Researcher: The target is a type II toxin-antitoxin system RelE/ParE family toxin from the Terrabacteria group.

Target sequence: MRYRIRFTAEAQREGNRLPGHVRQRILRLVEGQAADPYPTEAVELRDCPGFHRIRVDRRRLVYFVDEDAGIVWIIRTGLKHGPEFYQDLPSPG

Starting nanobody, numbered sequentially along the chain: QVQLVESGGGLVQAGDSLRLSCAASGRTSRFYGMGWFRQALGKEREFVAVIDWSTGSTYYTDSVKGRFTISRDNAKNTVYLQMNSLKPEDTAVYYCARFPLFVDADGKPHLPRPYWGQGTQVTVSS

Backbone model:
């Protein structure tokens, strides 16, 4: 199965501020998601079905897999400084 | 785990107002929105109004702008749709929905995989 990759406005802004080598690492991970959005290093976020994260050094790649549309939404690419990075994540049901 | 409880539908005359309510169990956060879709007889379900739970930003389909207002009560996990100046073409089953909400670089909202309520009938007679 092949997924299309889309970025939120926030993820795009975060990505544009990344050092070039970090941005390239993240882009390679994202390109791999088109073929497999569930690599072993990905962790599904607690109480948020469909939301996943991959650790990239001190940064988190947060994404959502829309299986019905075949889209992977890249939501965050930024540094994690504390719990507020994931603050107010709901249970979507 | 999420349950959506809709209320406020009914039969009214053109020009009247109605207020729809939808209460959700559980928390809603910055990655999610709540709002309303509608489905008229023989038509596809269409977007009406949505509120981004984290920012409070609202989005409306063009045909309801200026007439409908979406609002929220965070403490009750409830979204409201105030429908003013109702027209016969507003007749539909109105569905409360909860969904991930992603805003692209152009500011356009995307609402993948909505979770639907049961629907409430709104009928506007001429």
């Amino acid at each position: 199965m092949r997924y299309r990759i889309r970025f939120t406005a926030e993820a795009q802004r975060e990505g544009n501020r990344l050092p070039g080598h970090v941005r390239q690492r993240i882009l390679r991970l994202v390109e791999g998601q088109a073929a497999d959005p569930y690599p072993t290093e990905a962790v599904e976020l607690r109480d948020c079905p469909g939301f996943h994260r991959i650790r990239v050094d001190r940064r988190r790649l947060v994404y959502f897999v829309d299986e019905d549309a075949g889209i992977v939404w890249i939501i965050r690419t930024g540094l994690k400084h504390g719990p507020e990075f994931y603050q107010d994540l709901p249970s979507p049901g | 785990q999420v349950q959506l409880v809709e209320s406020g539908g009914g039969l009214v005359q053109a020009g009247d107002s109605l207020r729809l309510s939808c209460a959700a169990s559980g928390r809603t956060s910055r990655f999610y929105g709540m709002g309303w879709f509608r489905q008229a007889l023989g038509k596809e379900r269409e977007f009406v109004a949505v509120i981004d739970w984290s920012t409070g930003s609202t989005y409306y389909t063009d045909s309801v702008k200026g007439r409908f207002t979406i609002s929220r009560d965070n403490a009750k996990n409830t979204v409201y749709l105030q429908m003013n100046s109702l027209k016969p073409e507003d007749t539909a089953v109105y569905y409360c929905a909860r969904f991930p909400l992603f805003v692209d670089a152009d500011g356009k909202p995307h609402l993948p995989r909505p979770y639907w309520g049961q629907g409430t009938q709104v009928t506007v007679s001429s």

Modeller: All structures and changes in binding here are predicted, not measured.

Researcher: Is the nanobody expected to keep, gain or lose binding with F31→G, P100→V and F102→L?

Modeller: Likely to lose binding, so the start remains the working design. In CDR1, glycine gives up the ring that lay against the target's F51, I75 and L89. In CDR3, L102 keeps the target's W73 but loses T8, F51, F64 and I75, while V100 retains proline's partners. Both reach the target's P90 as the pose shifts. Lost hydrophobic packing is a plausible cause.

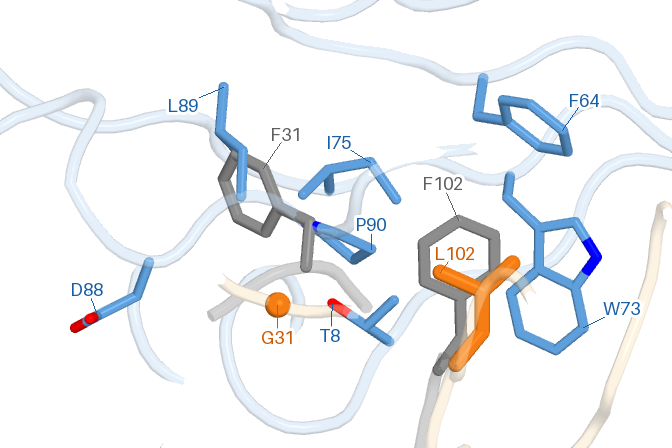
F102→L and F31→G near the target's F64, W73, I75 and L89, with old side chains gray, new ones orange and target residues blue. Here and below, any dashes link polar atoms that lie close in one sampled model; a bond that most other predictions lack is treated as absent in the text.

Researcher: Characterise the outcome of P100→V, F102→I, V103→I and P112→Y.

Modeller: Improved predicted binding, and all four enter the working design. In CDR3, Y112 keeps proline's contacts with the target's F64 and D66, adds W73, and hydrogen-bonds to D66 and W73. V100 still meets the target's F51 and F64, and I102 its F64, W73 and I75. Position 103 loses its backbone hydrogen bond to the target's A9. The pose shifts, and no mutation can take sole credit.

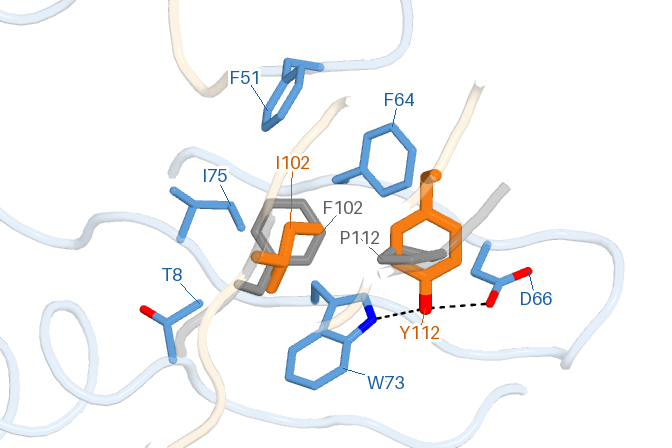
F102→I and P112→Y beside the target's F64, D66, W73 and I75.

Researcher: Is binding preserved, improved or reduced following R30→M, F31→Y, D104→W and R113→T?

Modeller: Greatly reduced in the prediction, with no reliable pose. The mutations remove D104's salt bridge to the target's R6 and the arginines that hydrogen-bonded to its backbone at F85 and P49. They also add a hydroxyl where F31 meets the target's C48, F51 and I75. Any of these could contribute.

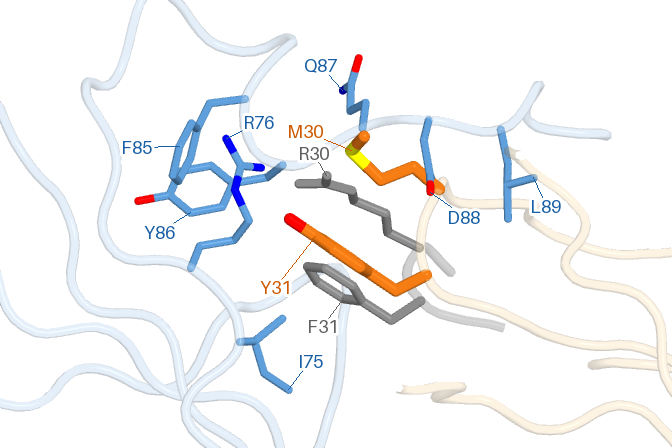
F31→Y and R30→M laid onto the earlier pose, near the target's I75, R76 and F85.

Researcher: Should A105→V keep, gain or lose binding?

Modeller: Likely to keep it about level. Valine rests against the target's Q12, which this CDR3 alanine only grazed, but that seems to add little. The working design stays unchanged.

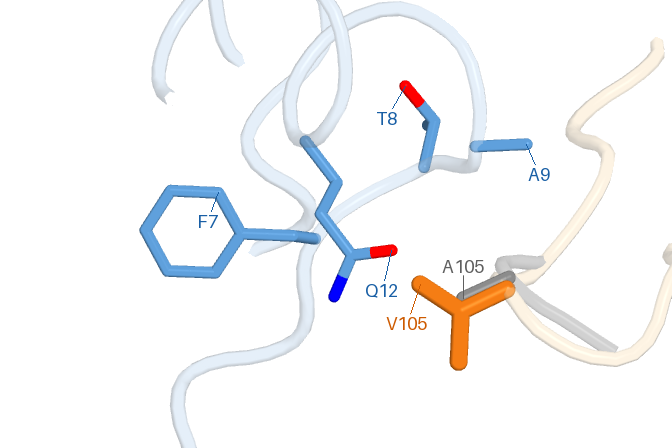
A105→V beside the target's A9 and Q12.

Researcher: What is the outcome of T28→M, S29→R and D104→I?

Modeller: Severely impaired predicted binding, without a dependable pose. In CDR1, T28 only brushed the target, while the small S29 sat against its C48, where arginine may be too bulky. Isoleucine at 104 cannot pair with the target's R6.

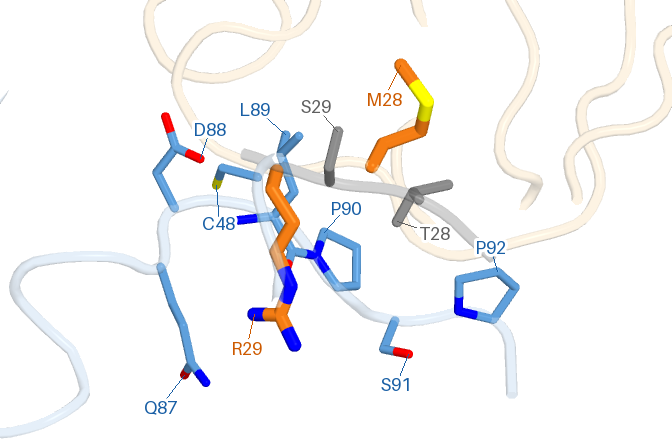
S29→R and T28→M laid onto the earlier pose, near the target's C48, P90 and P92.

Researcher: Do T28→I, A105→V and P114→L preserve, improve or reduce binding?

Modeller: They are predicted to improve it, and all are carried forward. V105 again meets the target's Q12, while I28 and CDR3's L114 make no lasting contact. The nanobody's F31 gains the target's V62, and R30 loses its Q87. Since A105→V alone changed little, the other mutations may help indirectly through loop shape.

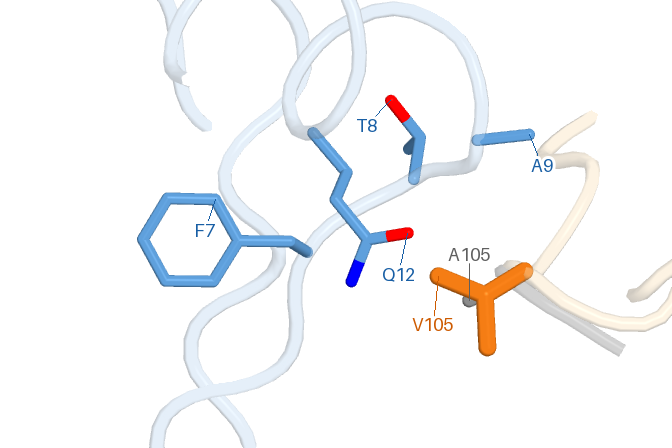
A105→V with the target's F7, T8, A9 and Q12.

Researcher: Would reverting with V100→P keep, gain or lose binding?

Modeller: Likely to lose a great deal, so valine stays. Both residues touch the target's F51 and F64, although V105 now loses the target's Q12. Contacts hardly explain so large a drop; proline's restricted backbone may no longer suit this loop.

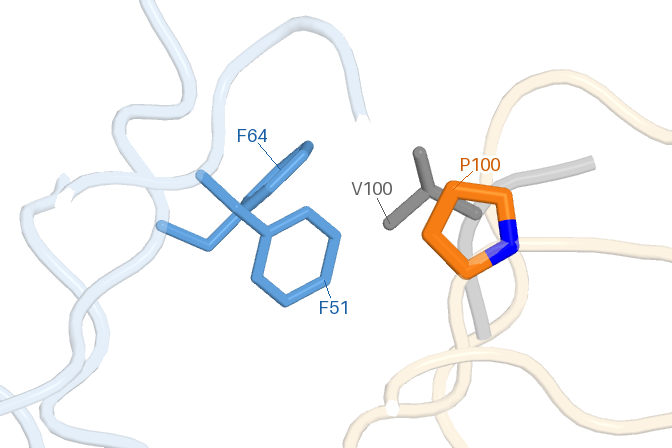
V100→P beside the target's F51 and F64.

Researcher: Characterise Y32→R, D104→F and Y112→F.

Modeller: Predicted binding is badly impaired, and no convincing pose emerges. F104 cannot form the salt bridge, and F112 lacks the hydroxyl for hydrogen bonding to the target's D66 and W73. CDR1's Y32 had only skimmed the target's P49 and F51. Their effects cannot be separated.

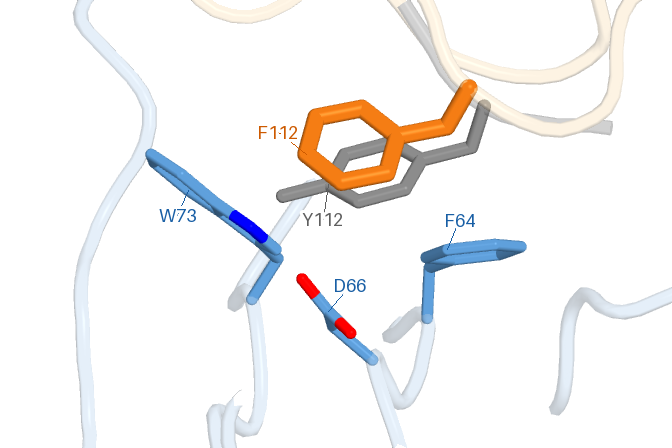
Y112→F laid onto the earlier pose, beside the target's F64, D66 and W73.

Researcher: Is binding preserved, improved or reduced after L111→F?

Modeller: Improved, by prediction, and F111 joins the working design. Neither side chain at this CDR3 position touches the target consistently, so contacts offer no explanation. The ring might support the loop from within.

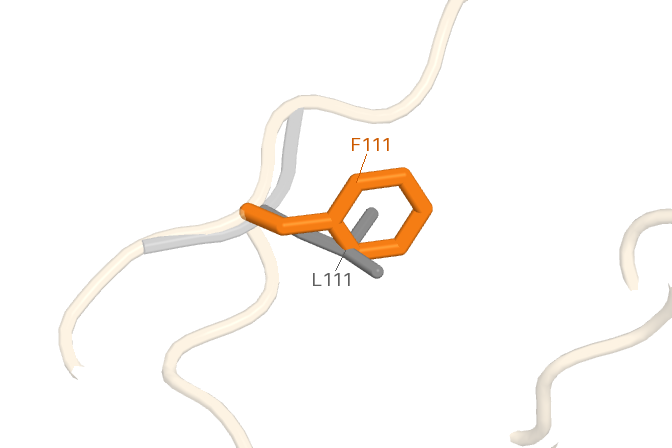
L111→F, with no target residue close enough to be drawn.

Researcher: Are S29→L, I102→F, D104→W and Y112→W expected to keep, gain or lose binding?

Modeller: Likely to lose heavily, with no trustworthy pose. S29 was hydrogen-bonded to the backbone of the target's D47, which leucine's side chain cannot do. The salt bridge goes too, and larger side chains at 102 and 112 may crowd the target's F64 and W73.

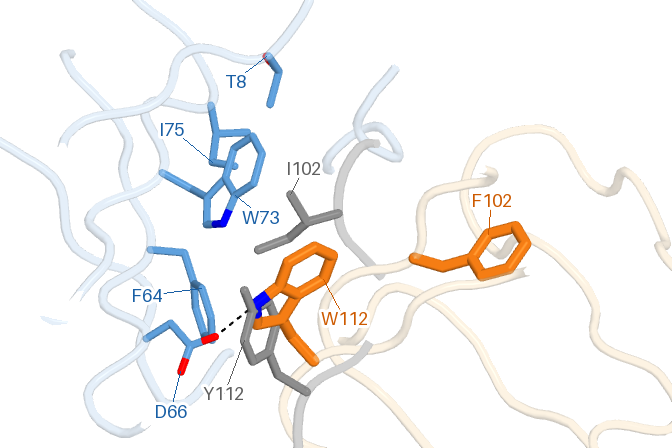
Y112→W and I102→F near the target's F64, D66, W73 and I75.

Researcher: What outcome follows I103→V, V105→A and Y112→P?

Modeller: Impaired predicted binding, so these reversions are dropped. By now I103 has the backbone hydrogen bond to the target's A9, and valine keeps it. A105 pulls back from the target's Q12. P112 still touches the target's F64 and D66 but loses W73 and both hydrogen bonds, probably the larger cost.

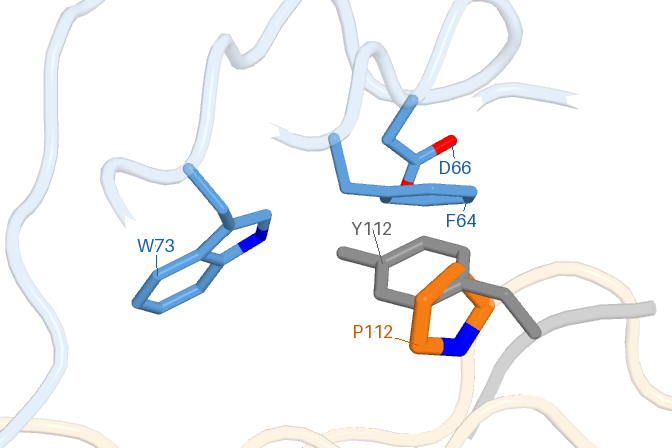
Y112→P beside the target's F64, D66 and W73.

Researcher: Does V100→M preserve, improve or reduce binding?

Modeller: It is predicted to reduce it. Methionine still contacts the target's F51 and F64, but the pose moves: the nanobody's V105 gains the target's F7, and F31 loses its V62. The longer side chain may fit less neatly than compact valine.

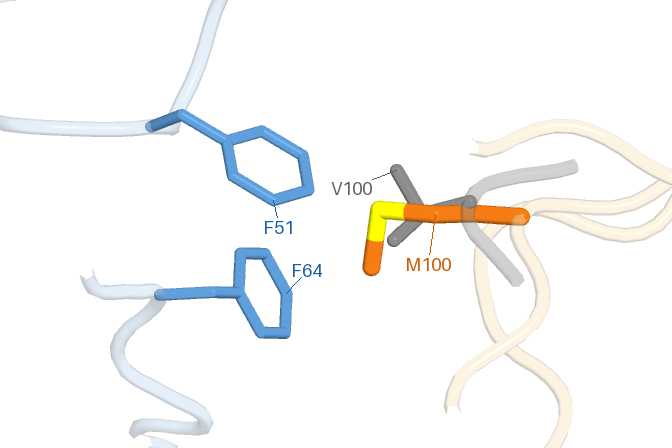
V100→M beside the target's F51 and F64.

Researcher: Should D104→E keep, gain or lose binding?

Modeller: Likely to lose a lot. Glutamate retains both the salt bridge to the target's R6 and the contact with its W73, though the nanobody's F31 loses the target's V62. Charge alone seems insufficient; the extra methylene may disturb the geometry.

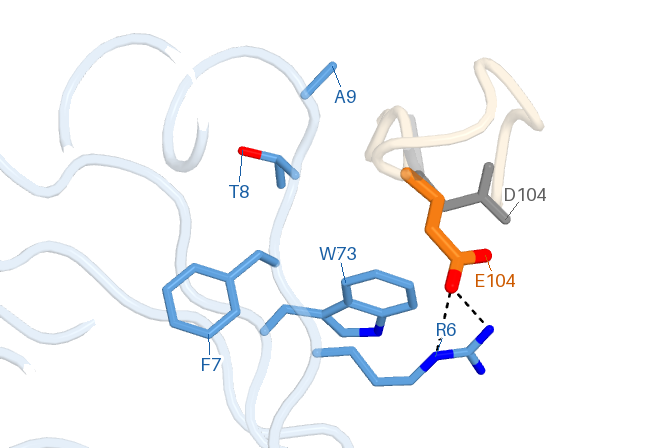
D104→E near the target's R6 and W73.

Researcher: Characterise I102→F, D104→S and Y112→W.

Modeller: Strongly impaired predicted binding, with no credible pose. Serine is small and polar but offers the target's R6 no charge. The larger rings again replace side chains fitted against the target's F64 and W73, so serine cannot be singled out.

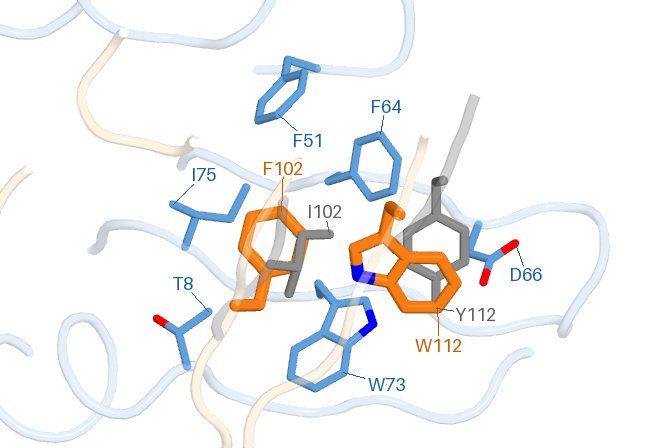
I102→F and Y112→W near the target's F64, D66, W73 and I75.

Researcher: Is binding preserved, improved or reduced by D104→I alone?

Modeller: Sharply reduced in the prediction, and the pose becomes uncertain. Hydrophobic bulk apparently cannot replace aspartate beside the target's R6 and W73. Losing D104 may therefore be enough to explain the earlier combinations that removed it.

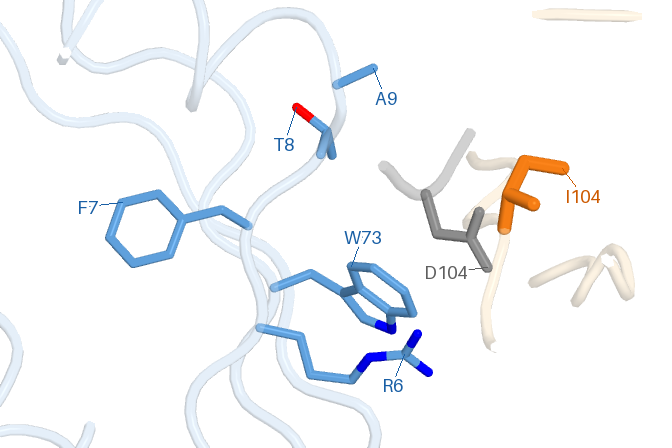
D104→I laid onto the earlier pose, near the target's R6 and W73.

Researcher: Would Y112→M keep, gain or lose binding?

Modeller: Likely to lose binding, so tyrosine stays. Methionine still touches the target's F64 and D66 but gives up W73 and both hydrogen bonds, as proline did. Elsewhere, the nanobody's R30 gains the target's L89 and F31 loses its V62. Tyrosine's ring and hydroxyl seem to suit this partly polar patch.

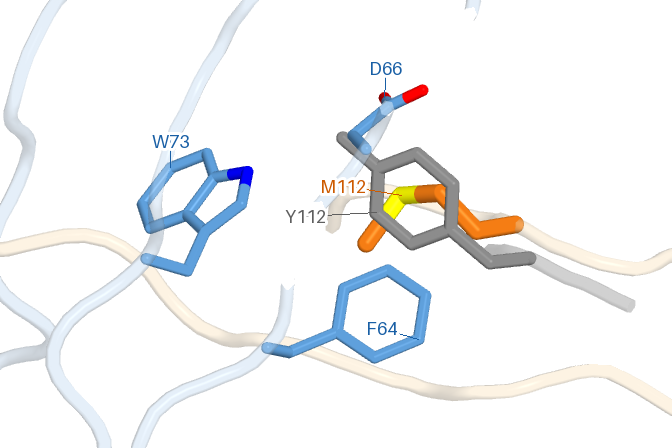
Y112→M beside the target's F64, D66 and W73.

Researcher: Which design comes out best?

Modeller: The one carrying T28→I, P100→V, F102→I, V103→I, A105→V, L111→F, P112→Y and P114→L. It is predicted to bind far better than the start, with a confidently modelled interface.

Its sequence: QVQLVESGGGLVQAGDSLRLSCAASGRISRFYGMGWFRQALGKEREFVAVIDWSTGSTYYTDSVKGRFTISRDNAKNTVYLQMNSLKPEDTAVYYCARFVLIIDVDGKPHFYRLYWGQGTQVTVSS

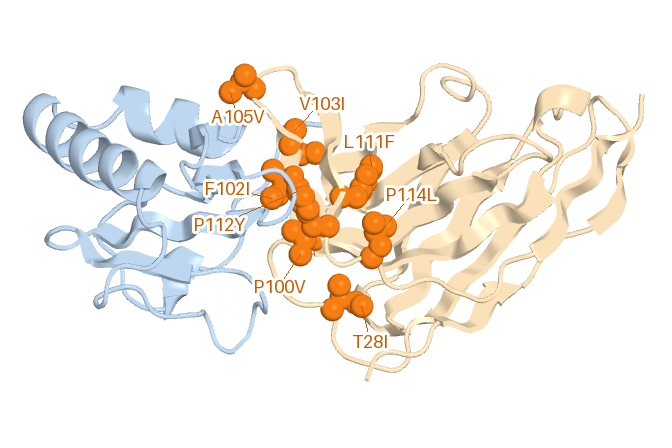
The final complex, with the target pale blue, the nanobody pale orange and side chains that differ from the start as orange spheres.

Researcher: What does this target want from a binder?

Modeller: The predictions favor hydrophobic cover for the target's F51, F64, W73 and I75, supplied by the nanobody's aromatic F31 and compact, branched V100 and I102. Around that core, they favor aspartate at 104 to pair with the target's R6, and tyrosine at 112 to pack and hydrogen-bond at its D66 and W73. Hydrogen bonds from the nanobody's S29, Y32 and I103 to the target's backbone complete the interface. Phenylalanine at 111 is preferred despite making no steady contact.

The predictions disfavor replacing D104, even with glutamate, and using proline or methionine at 100 or 112. Glycine at 31 and tryptophan at 112 also look unpromising, though they appear only alongside other mutations.